# Fitting a minibinder to the DnaA helix-turn-helix domain

An aspartate sits in a loop just past the end of a helix in the helix-turn-helix domain of DnaA from Bosea lathyri. It belongs to the site explored here, along with a hydrophobic patch and a separate cluster of acidic side chains.

The target: MGLQVNARLQHEIALMAARFRVEPEDIVGRSRLRMAGKARRAVWSRLVTRYPGGAFGIAALAQMFDRTPEAIRRGIEHHRSKRKYWKRPKTRKGKPS

The 90-residue starting binder: MIEELIDLLTRILQTRNPERVKRDVRRLIRLFRRHRRELRRRGGDPRKFFRIDLRFGLVENRLRRRGVVDRRIRRALRELARRFDELVAR

A model of the two together, with the target as the first chain:
Amino acid sequence: MGLQVNARLQHEIALMAARFRVEPEDIVGRSRLRMAGKARRAVWSRLVTRYPGGAFGIAALAQMFDRTPEAIRRGIEHHRSKRKYWKRPKTRKGKPS
Amino acid sequence: MIEELIDLLTRILQTRNPERVKRDVRRLIRLFRRHRRELRRRGGDPRKFFRIDLRFGLVENRLRRRGVVDRRIRRALRELARRFDELVAR
Repeated sequence: MGLQVNARLQHEIALMAARFRVEPEDIVGRSRLRMAGKARRAVWSRLVTRYPGGAFGIAALAQMFDRTPEAIRRGIEHHRSKRKYWKRPKTRKGKPS
Repeated sequence: MIEELIDLLTRILQTRNPERVKRDVRRLIRLFRRHRRELRRRGGDPRKFFRIDLRFGLVENRLRRRGVVDRRIRRALRELARRFDELVAR
């Protein structure tokens, strides 16, 4: 657990805050703003992918962000599931249940 | 050392003067940085330390960006107080 862990975390938070136009505090906290949620899930996904040594595993992220491990896992899956939620063309409307 | 941080933090949460609060928050950040490695080493669960470290980073960055101790900084300081209490609890 080096001092680099916090630096990498702050860097990813700042990047996603800028990209999604939200405050860094909204990403870390419990903001229910749609863009804050999207940014937060992006931060989780990027940390897990870019630093696979376990410093940013599901359990670590859960502790850092005050979430359950299941919430972290679901958030990352949601972010990575581009076809289901955000990348479909407009011509495909109303997903059947 | 942890008690020093907790005592200063408690004083900050009760202070209304904006310039004194800002000065004291800067002191709190410097005190944390000075002892950061020792706190990480002494902490039982490293993840509890990183949670504290994350919030100090947010406070520092926001104070630099905003120039004042606003409501979001005060909320983060209250959360830090809770995290320190958890760290010393047995």

All structures and outcomes below came from computation, and none was measured experimentally.

## 1. Position 37

The first design put alanine in place of the binder's Arg37, a helix 2 residue with no lasting hold on the target. Computed binding was essentially unchanged, and the starting design was kept. Alanine made no steady contact either, though the backbone of the binder's Asp53 lost its hydrogen bond to the target's Asn6.

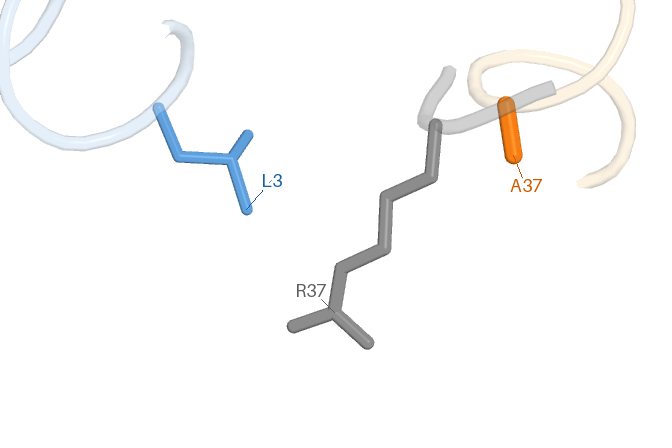
Alanine in place of Arg37 near the target's Leu3, with the old side chain gray, the new one orange and target residues blue. Throughout, dashed lines are the polar contacts of just the one model drawn; some don't hold up in repeat predictions, and the text doesn't count them.

## 2. Position 54

Asparagine went in place of the binder's Leu54, in helix 3. The leucine rested against the target's Leu9 and Val28, while its backbone hydrogen-bonded to Gln10. Computed binding went down, so leucine stayed. The complex could not be modelled reliably, plausibly because a polar amide is a poor partner for hydrophobic side chains.

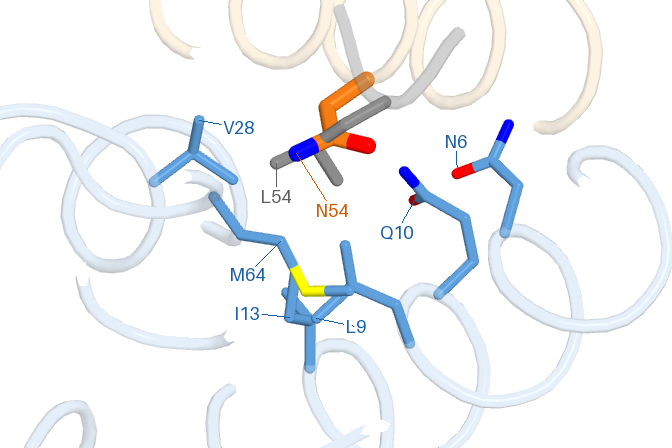
Asparagine in place of Leu54, among the target's Leu9, Gln10, Ile13 and Val28.

## 3. Position 82

Next came lysine in place of the binder's Arg82, which sat in helix 4 without steadily touching the target. The mutation was computed to be favorable, making this the best design so far. Lysine made no regular contact either, so the contacts leave the gain unexplained.

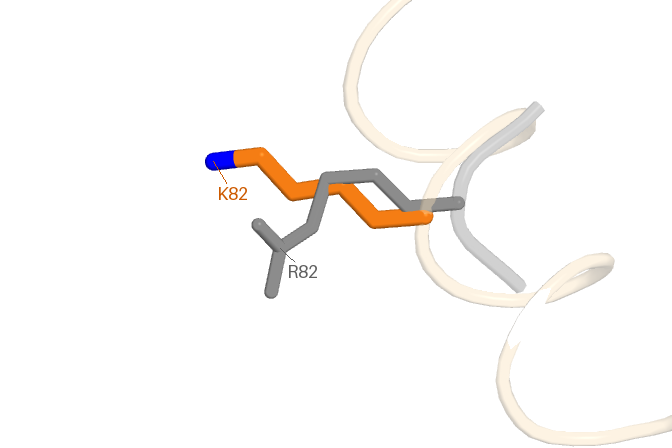
Lysine in place of Arg82, with no target residue near enough to draw.

## 4. Positions 47 and 51

This design put isoleucine in place of Arg47 and aspartate in place of Arg51, both in binder helix 3. Arg47 lay against the target's Gln63, while Arg51 hydrogen-bonded to Gln63 and formed a salt bridge with Asp66.

Computed binding fell, and neither mutation was kept. No dependable pose emerged. An aspartate facing the target's Asp66 could turn attraction into repulsion, but the isoleucine may have contributed too.

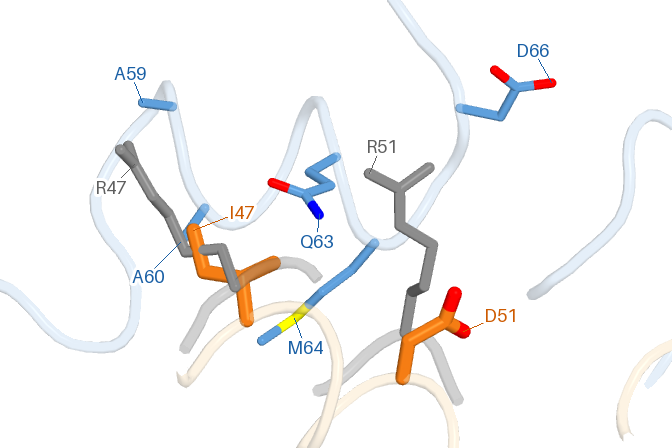
Isoleucine in place of Arg47 and aspartate in place of Arg51, near the target's Gln63, Met64 and Asp66.

## 5. Position 79

Aspartate was tried in place of the binder's Glu79, in helix 4, which had no steady target contact in the best design so far. Computed binding went up, and the mutation was carried forward.

Aspartate also stayed clear of the target. In the starting model, Glu79 had been close to the target's like-charged Asp66, so a shorter side chain may have eased some repulsion, though the contacts do not establish this.

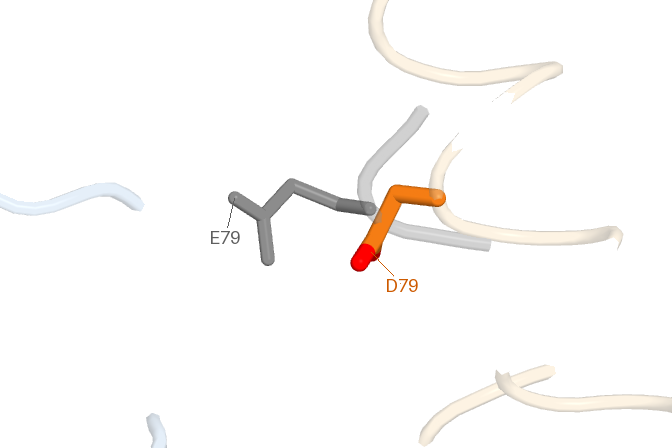
Aspartate in place of Glu79, with no target residue close enough to show.

## 6. Position 65

Isoleucine went in place of Arg65, a binder residue in helix 3 that formed salt bridges with the target's Glu23 and Glu25 and leaned on Pro24. This was computed to be highly unfavorable and was dropped. The binder's placement became uncertain, probably because isoleucine offers no charge to pair with the glutamates.

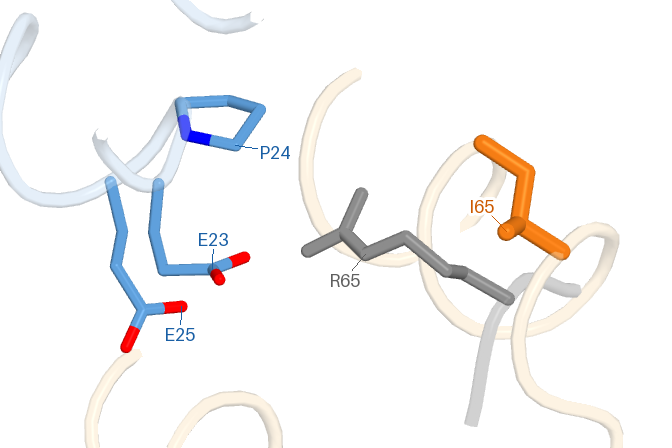
Isoleucine in place of Arg65, beside the target's Glu23, Pro24 and Glu25.

## 7. Position 72

From helix 4, the binder's Arg72 reached the target's Asp26 to form a salt bridge. With asparagine in place of Arg72, computed binding dropped sharply, and the arginine was retained. There was no trustworthy pose to inspect, but the short, neutral asparagine presumably could not replace that ion pair.

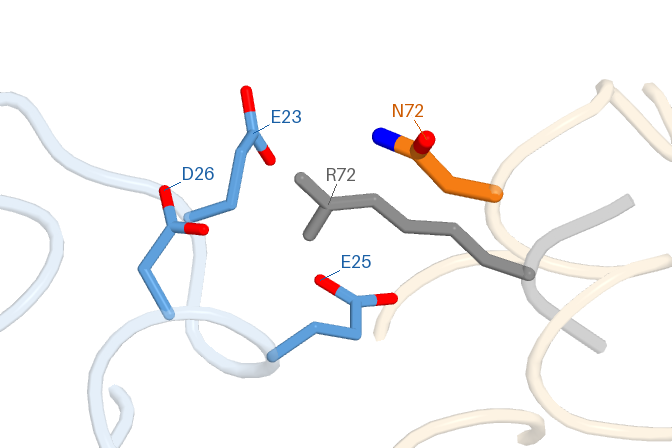
Asparagine in place of Arg72, near the target's Glu23, Glu25 and Asp26.

## 8. Position 65 again

This design put methionine in place of the binder's Arg65, the partner of the target's Glu23, Pro24 and Glu25. Computed binding went far down, so arginine stayed. Again the pose was unresolved. Methionine is long and flexible, yet it fared badly just as isoleucine had, suggesting that the positive charge matters here.

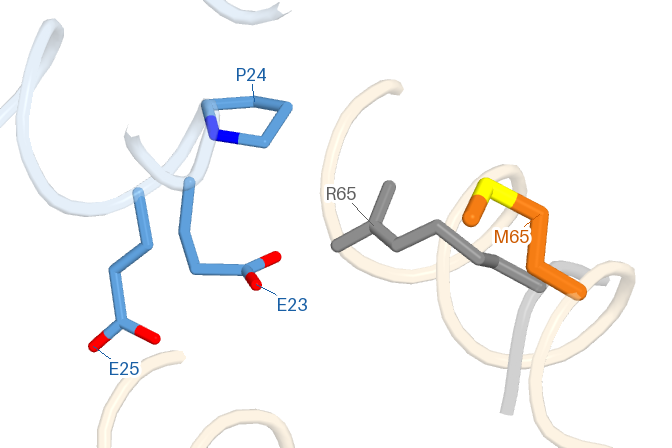
Methionine in place of Arg65, beside the target's Glu23, Pro24 and Glu25.

## 9. Positions 50 and 57

Binder helix 3 received valine in place of Phe50 and serine in place of Gly57. The phenylalanine sat against the target's Val5 and Met64, and the glycine only grazed Asn6 and Gln10. Together the mutations were computed to be favorable, giving a new best design so far.

Valine kept both hydrophobic partners, while serine hydrogen-bonded to the target's Asn6 and nestled against Gln10. The binder's Asp53 also gained hydrogen bonds to Asn6, although Leu54 lost touch with the target's Met64 and Asn61 lost its bond to Gln10. Better pairing around Asn6 may explain the gain, but neither mutation was tested alone.

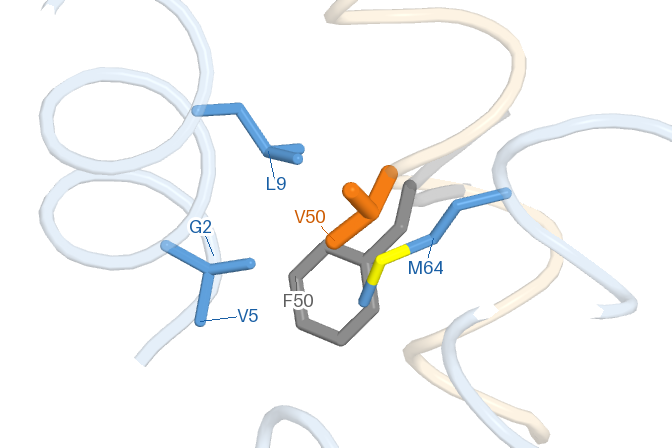
Valine in place of Phe50, near the target's Val5, Leu9 and Met64.

## 10. Positions 29, 75 and 86

Here the binder had arginine in place of Ile29 in helix 2, with glycine in place of Arg75 and arginine in place of Glu86 in helix 4. None of the old residues touched the target consistently. Computed binding fell steeply, and the set was discarded.

Of the new residues, only Arg29 brushed the target, at Asn6. The binder's Arg51 gained a hydrogen bond to the target's Gln63 backbone, but Asp53 lost contacts with Asn6, and Arg55 lost its salt bridge to Asp66. A glycine within a helix, or a charge replacing isoleucine, might have unsettled the binder's fold.

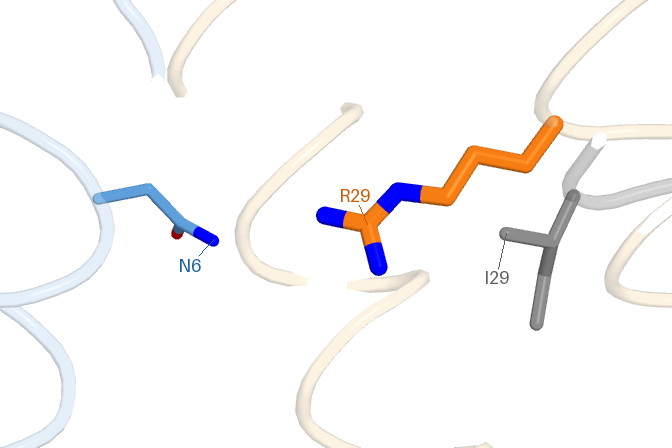
Arginine in place of Ile29 near the target's Asn6, with the old binder laid onto the new pose.

## 11. Positions 47, 62 and 83

This design combined glutamine in place of Arg47, glutamate in place of Arg62 and isoleucine in place of Arg83. The binder's Arg47 lay against the target's Ala60 and Gln63, Arg62 paired with Glu23 and Glu25, and Arg83 paired with Asp66.

The combination was computed to be strongly unfavorable and was set aside. It yielded no reliable pose. Removing salt-bridge partners from both acidic regions, while pointing a glutamate at other glutamates, is a likely cause.

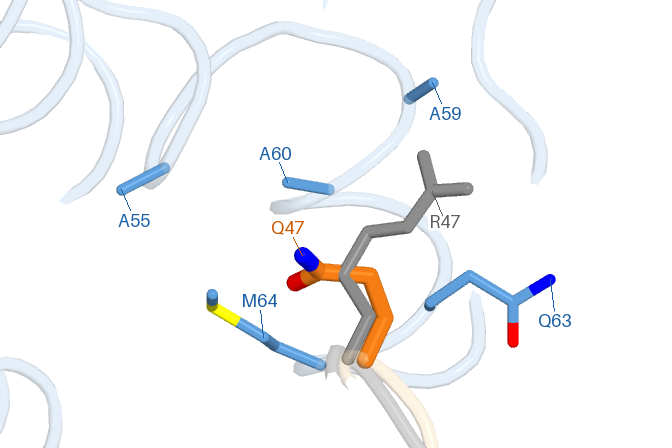
Glutamine in place of Arg47, near the target's Ala60, Gln63 and Met64.

## 12. Positions 36 and 62

Tyrosine went in place of the binder's Arg36, which touched the target's Leu3, and serine in place of Arg62, which paired with Glu23 and Glu25. Computed binding went down a long way, and both arginines stayed.

Tyrosine found no steady partner, and serine managed only a hydrogen bond to the target's Glu25. The binder's Asn61 regained its bond to Gln10, but Arg47 came away from Ala60 and Gln63. The lost salt bridges probably mattered, although the tyrosine's share is unknown.

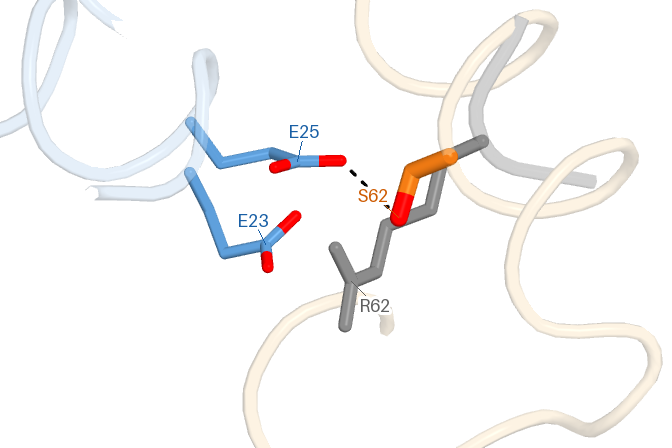
Serine in place of Arg62, beside the target's Glu23 and Glu25.

## 13. Positions 18, 47 and 86

The binder now received glycine in place of Pro18, proline in place of Arg47 and arginine in place of Glu86. Only Arg47 had steady target contacts, with Ala60 and Gln63. Computed binding rose, and this became the best design so far.

Proline kept those neighbors and added the target's Met64, while Gly18 and Arg86 made no lasting contact. The binder's Lys48, Leu54 and Arg55 gained packing against the target's Gln63, Ile13 and Val28, respectively, as some contacts with Asn6, Gln10 and Pro24 disappeared. Proline's compact ring may have let helix 3 settle more snugly, but the gain belongs to the mutations as a group.

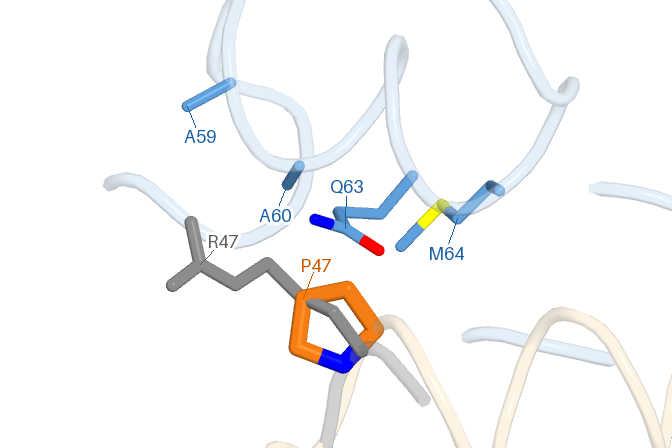
Proline in place of Arg47, near the target's Ala60, Gln63 and Met64.

## 14. Position 51

Tyrosine was tried in place of the binder's Arg51, which rested on the target's Met64 and formed a salt bridge with Asp66. The mutation was computed to be very unfavorable and was not adopted.

The ring lay against the target's Met64, Phe65 and Asp66, but the salt bridge was gone. So were the binder's Arg55 bridge to Asp66 and the hydrogen bonds from Asp53 and Ser57 to Asn6. New contacts, including a bond from the binder's Arg36 to Asn6, apparently could not make up for these.

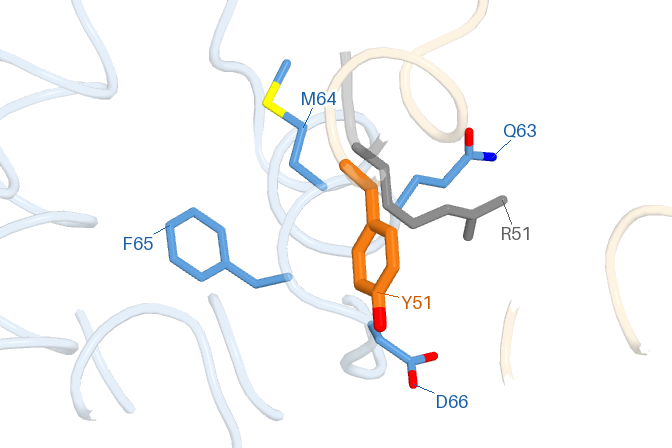
Tyrosine in place of Arg51, beside the target's Met64, Phe65 and Asp66.

## 15. Position 50

Threonine went in place of the binder's Val50, which sat against the target's Val5 and Met64. Computed binding declined, so valine remained.

Threonine held on to Met64 but lost Val5. The binder's Pro47 also slipped off the target's Ala60 and Met64, though some packing returned at Gln10 and Pro24. Threonine is shaped much like valine, so its hydroxyl was probably a poor match for this hydrophobic spot.

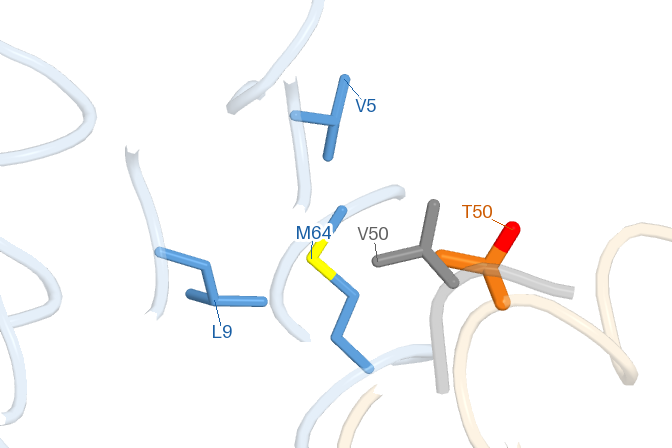
Threonine in place of Val50, near the target's Val5, Leu9 and Met64.

## 16. Positions 65 and 72

This design had glutamate in place of Arg65 and alanine in place of Arg72. The binder's Arg65 paired with the target's Glu23 and Glu25, while Arg72 lay along those glutamates and paired with Asp26. Computed binding plunged, and the pair was rejected. No clear pose was found, consistent with the acidic cluster losing positive partners and facing a negative charge instead.

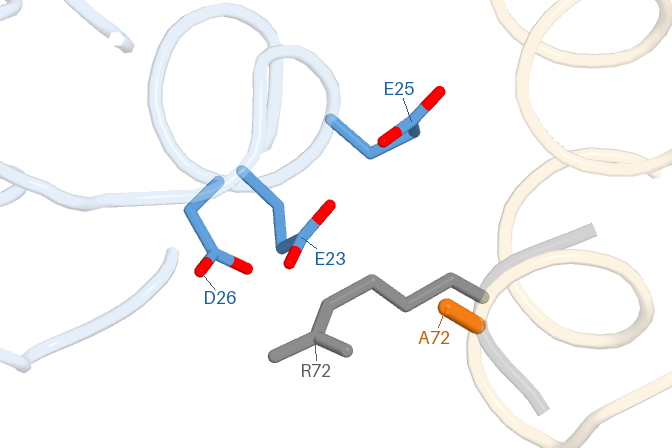
Alanine in place of Arg72 near the target's Glu23, Glu25 and Asp26, with the variant laid onto the earlier design's pose.

## 17. Positions 40, 48 and 51

The binder took phenylalanine in place of Arg40, leucine in place of Lys48 and aspartate in place of Arg51. Arg40 skimmed the target's Gly2 and Leu3, Lys48 touched Gln63, and Arg51 met Met64 and Asp66. Computed binding went sharply down, and none was kept.

Phenylalanine made no steady contact, leucine hardly reached Gln63, and aspartate kept only Met64. The binder's Arg86 picked up a salt bridge to the target's Asp66, but those from positions 51 and 55 vanished. That echoed the tyrosine result, although these mutations cannot be judged separately.

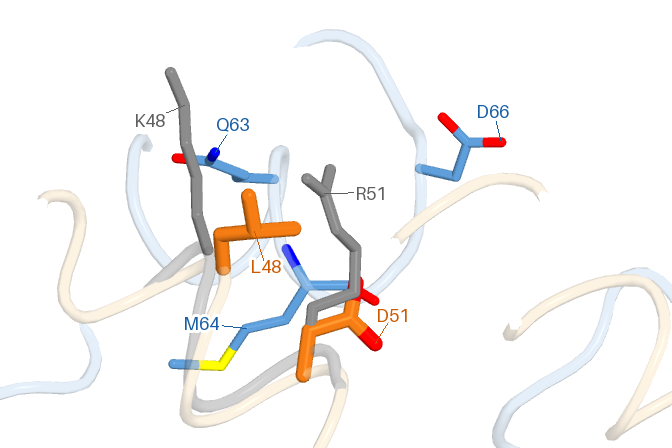
Aspartate in place of Arg51 and leucine in place of Lys48, near the target's Gln63, Met64 and Asp66.

## What this target wants

Design 13 was the best overall, with a confidently modelled interface and computed binding far above that of the start. It carried Gly18, Pro47, Val50, Ser57, Asp79, Lys82 and Arg86.

Its sequence: MIEELIDLLTRILQTRNGERVKRDVRRLIRLFRRHRRELRRRGGDPPKFVRIDLRFSLVENRLRRRGVVDRRIRRALRDLAKRFDRLVAR

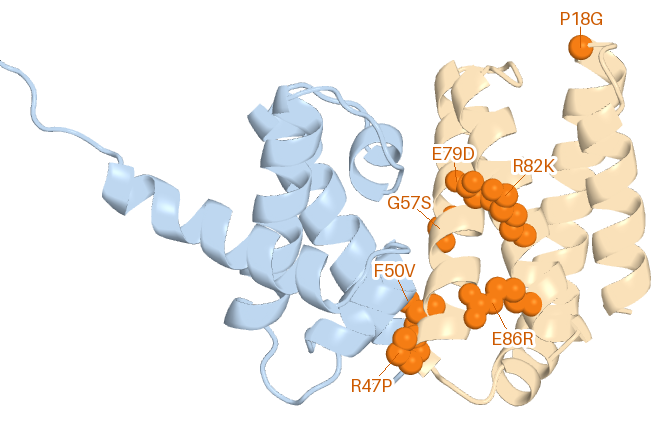
The final complex, with the target pale blue, the binder pale orange and side chains that differ from the start as orange spheres.

The predictions favor positive charge facing both acidic regions. The binder's Arg62 and Arg65 pair with the target's Glu23 and Glu25, Arg72 pairs with Asp26, and Arg51, Arg55 and Arg83 gather around Asp66. Single mutations support this most directly at positions 51, 65 and 72.

Between these regions, the models favor nonpolar side chains on binder helix 3: Val50 against the target's Val5 and Met64, Leu54 against Leu9, Ile13 and Val28, and Leu58 against Val28. Pro47 fits beside the target's Ala60, Gln63 and Met64, while the binder's polar Asp53, Ser57 and Asn61 supply hydrogen bonds to the target's Asn6 and Gln10. The proline and serine were only tested alongside other mutations.

The predictions argue against polar side chains at binder positions 50 and 54, and against neutral or acidic replacements for the salt-bridging arginines, even when the replacement offers more packing.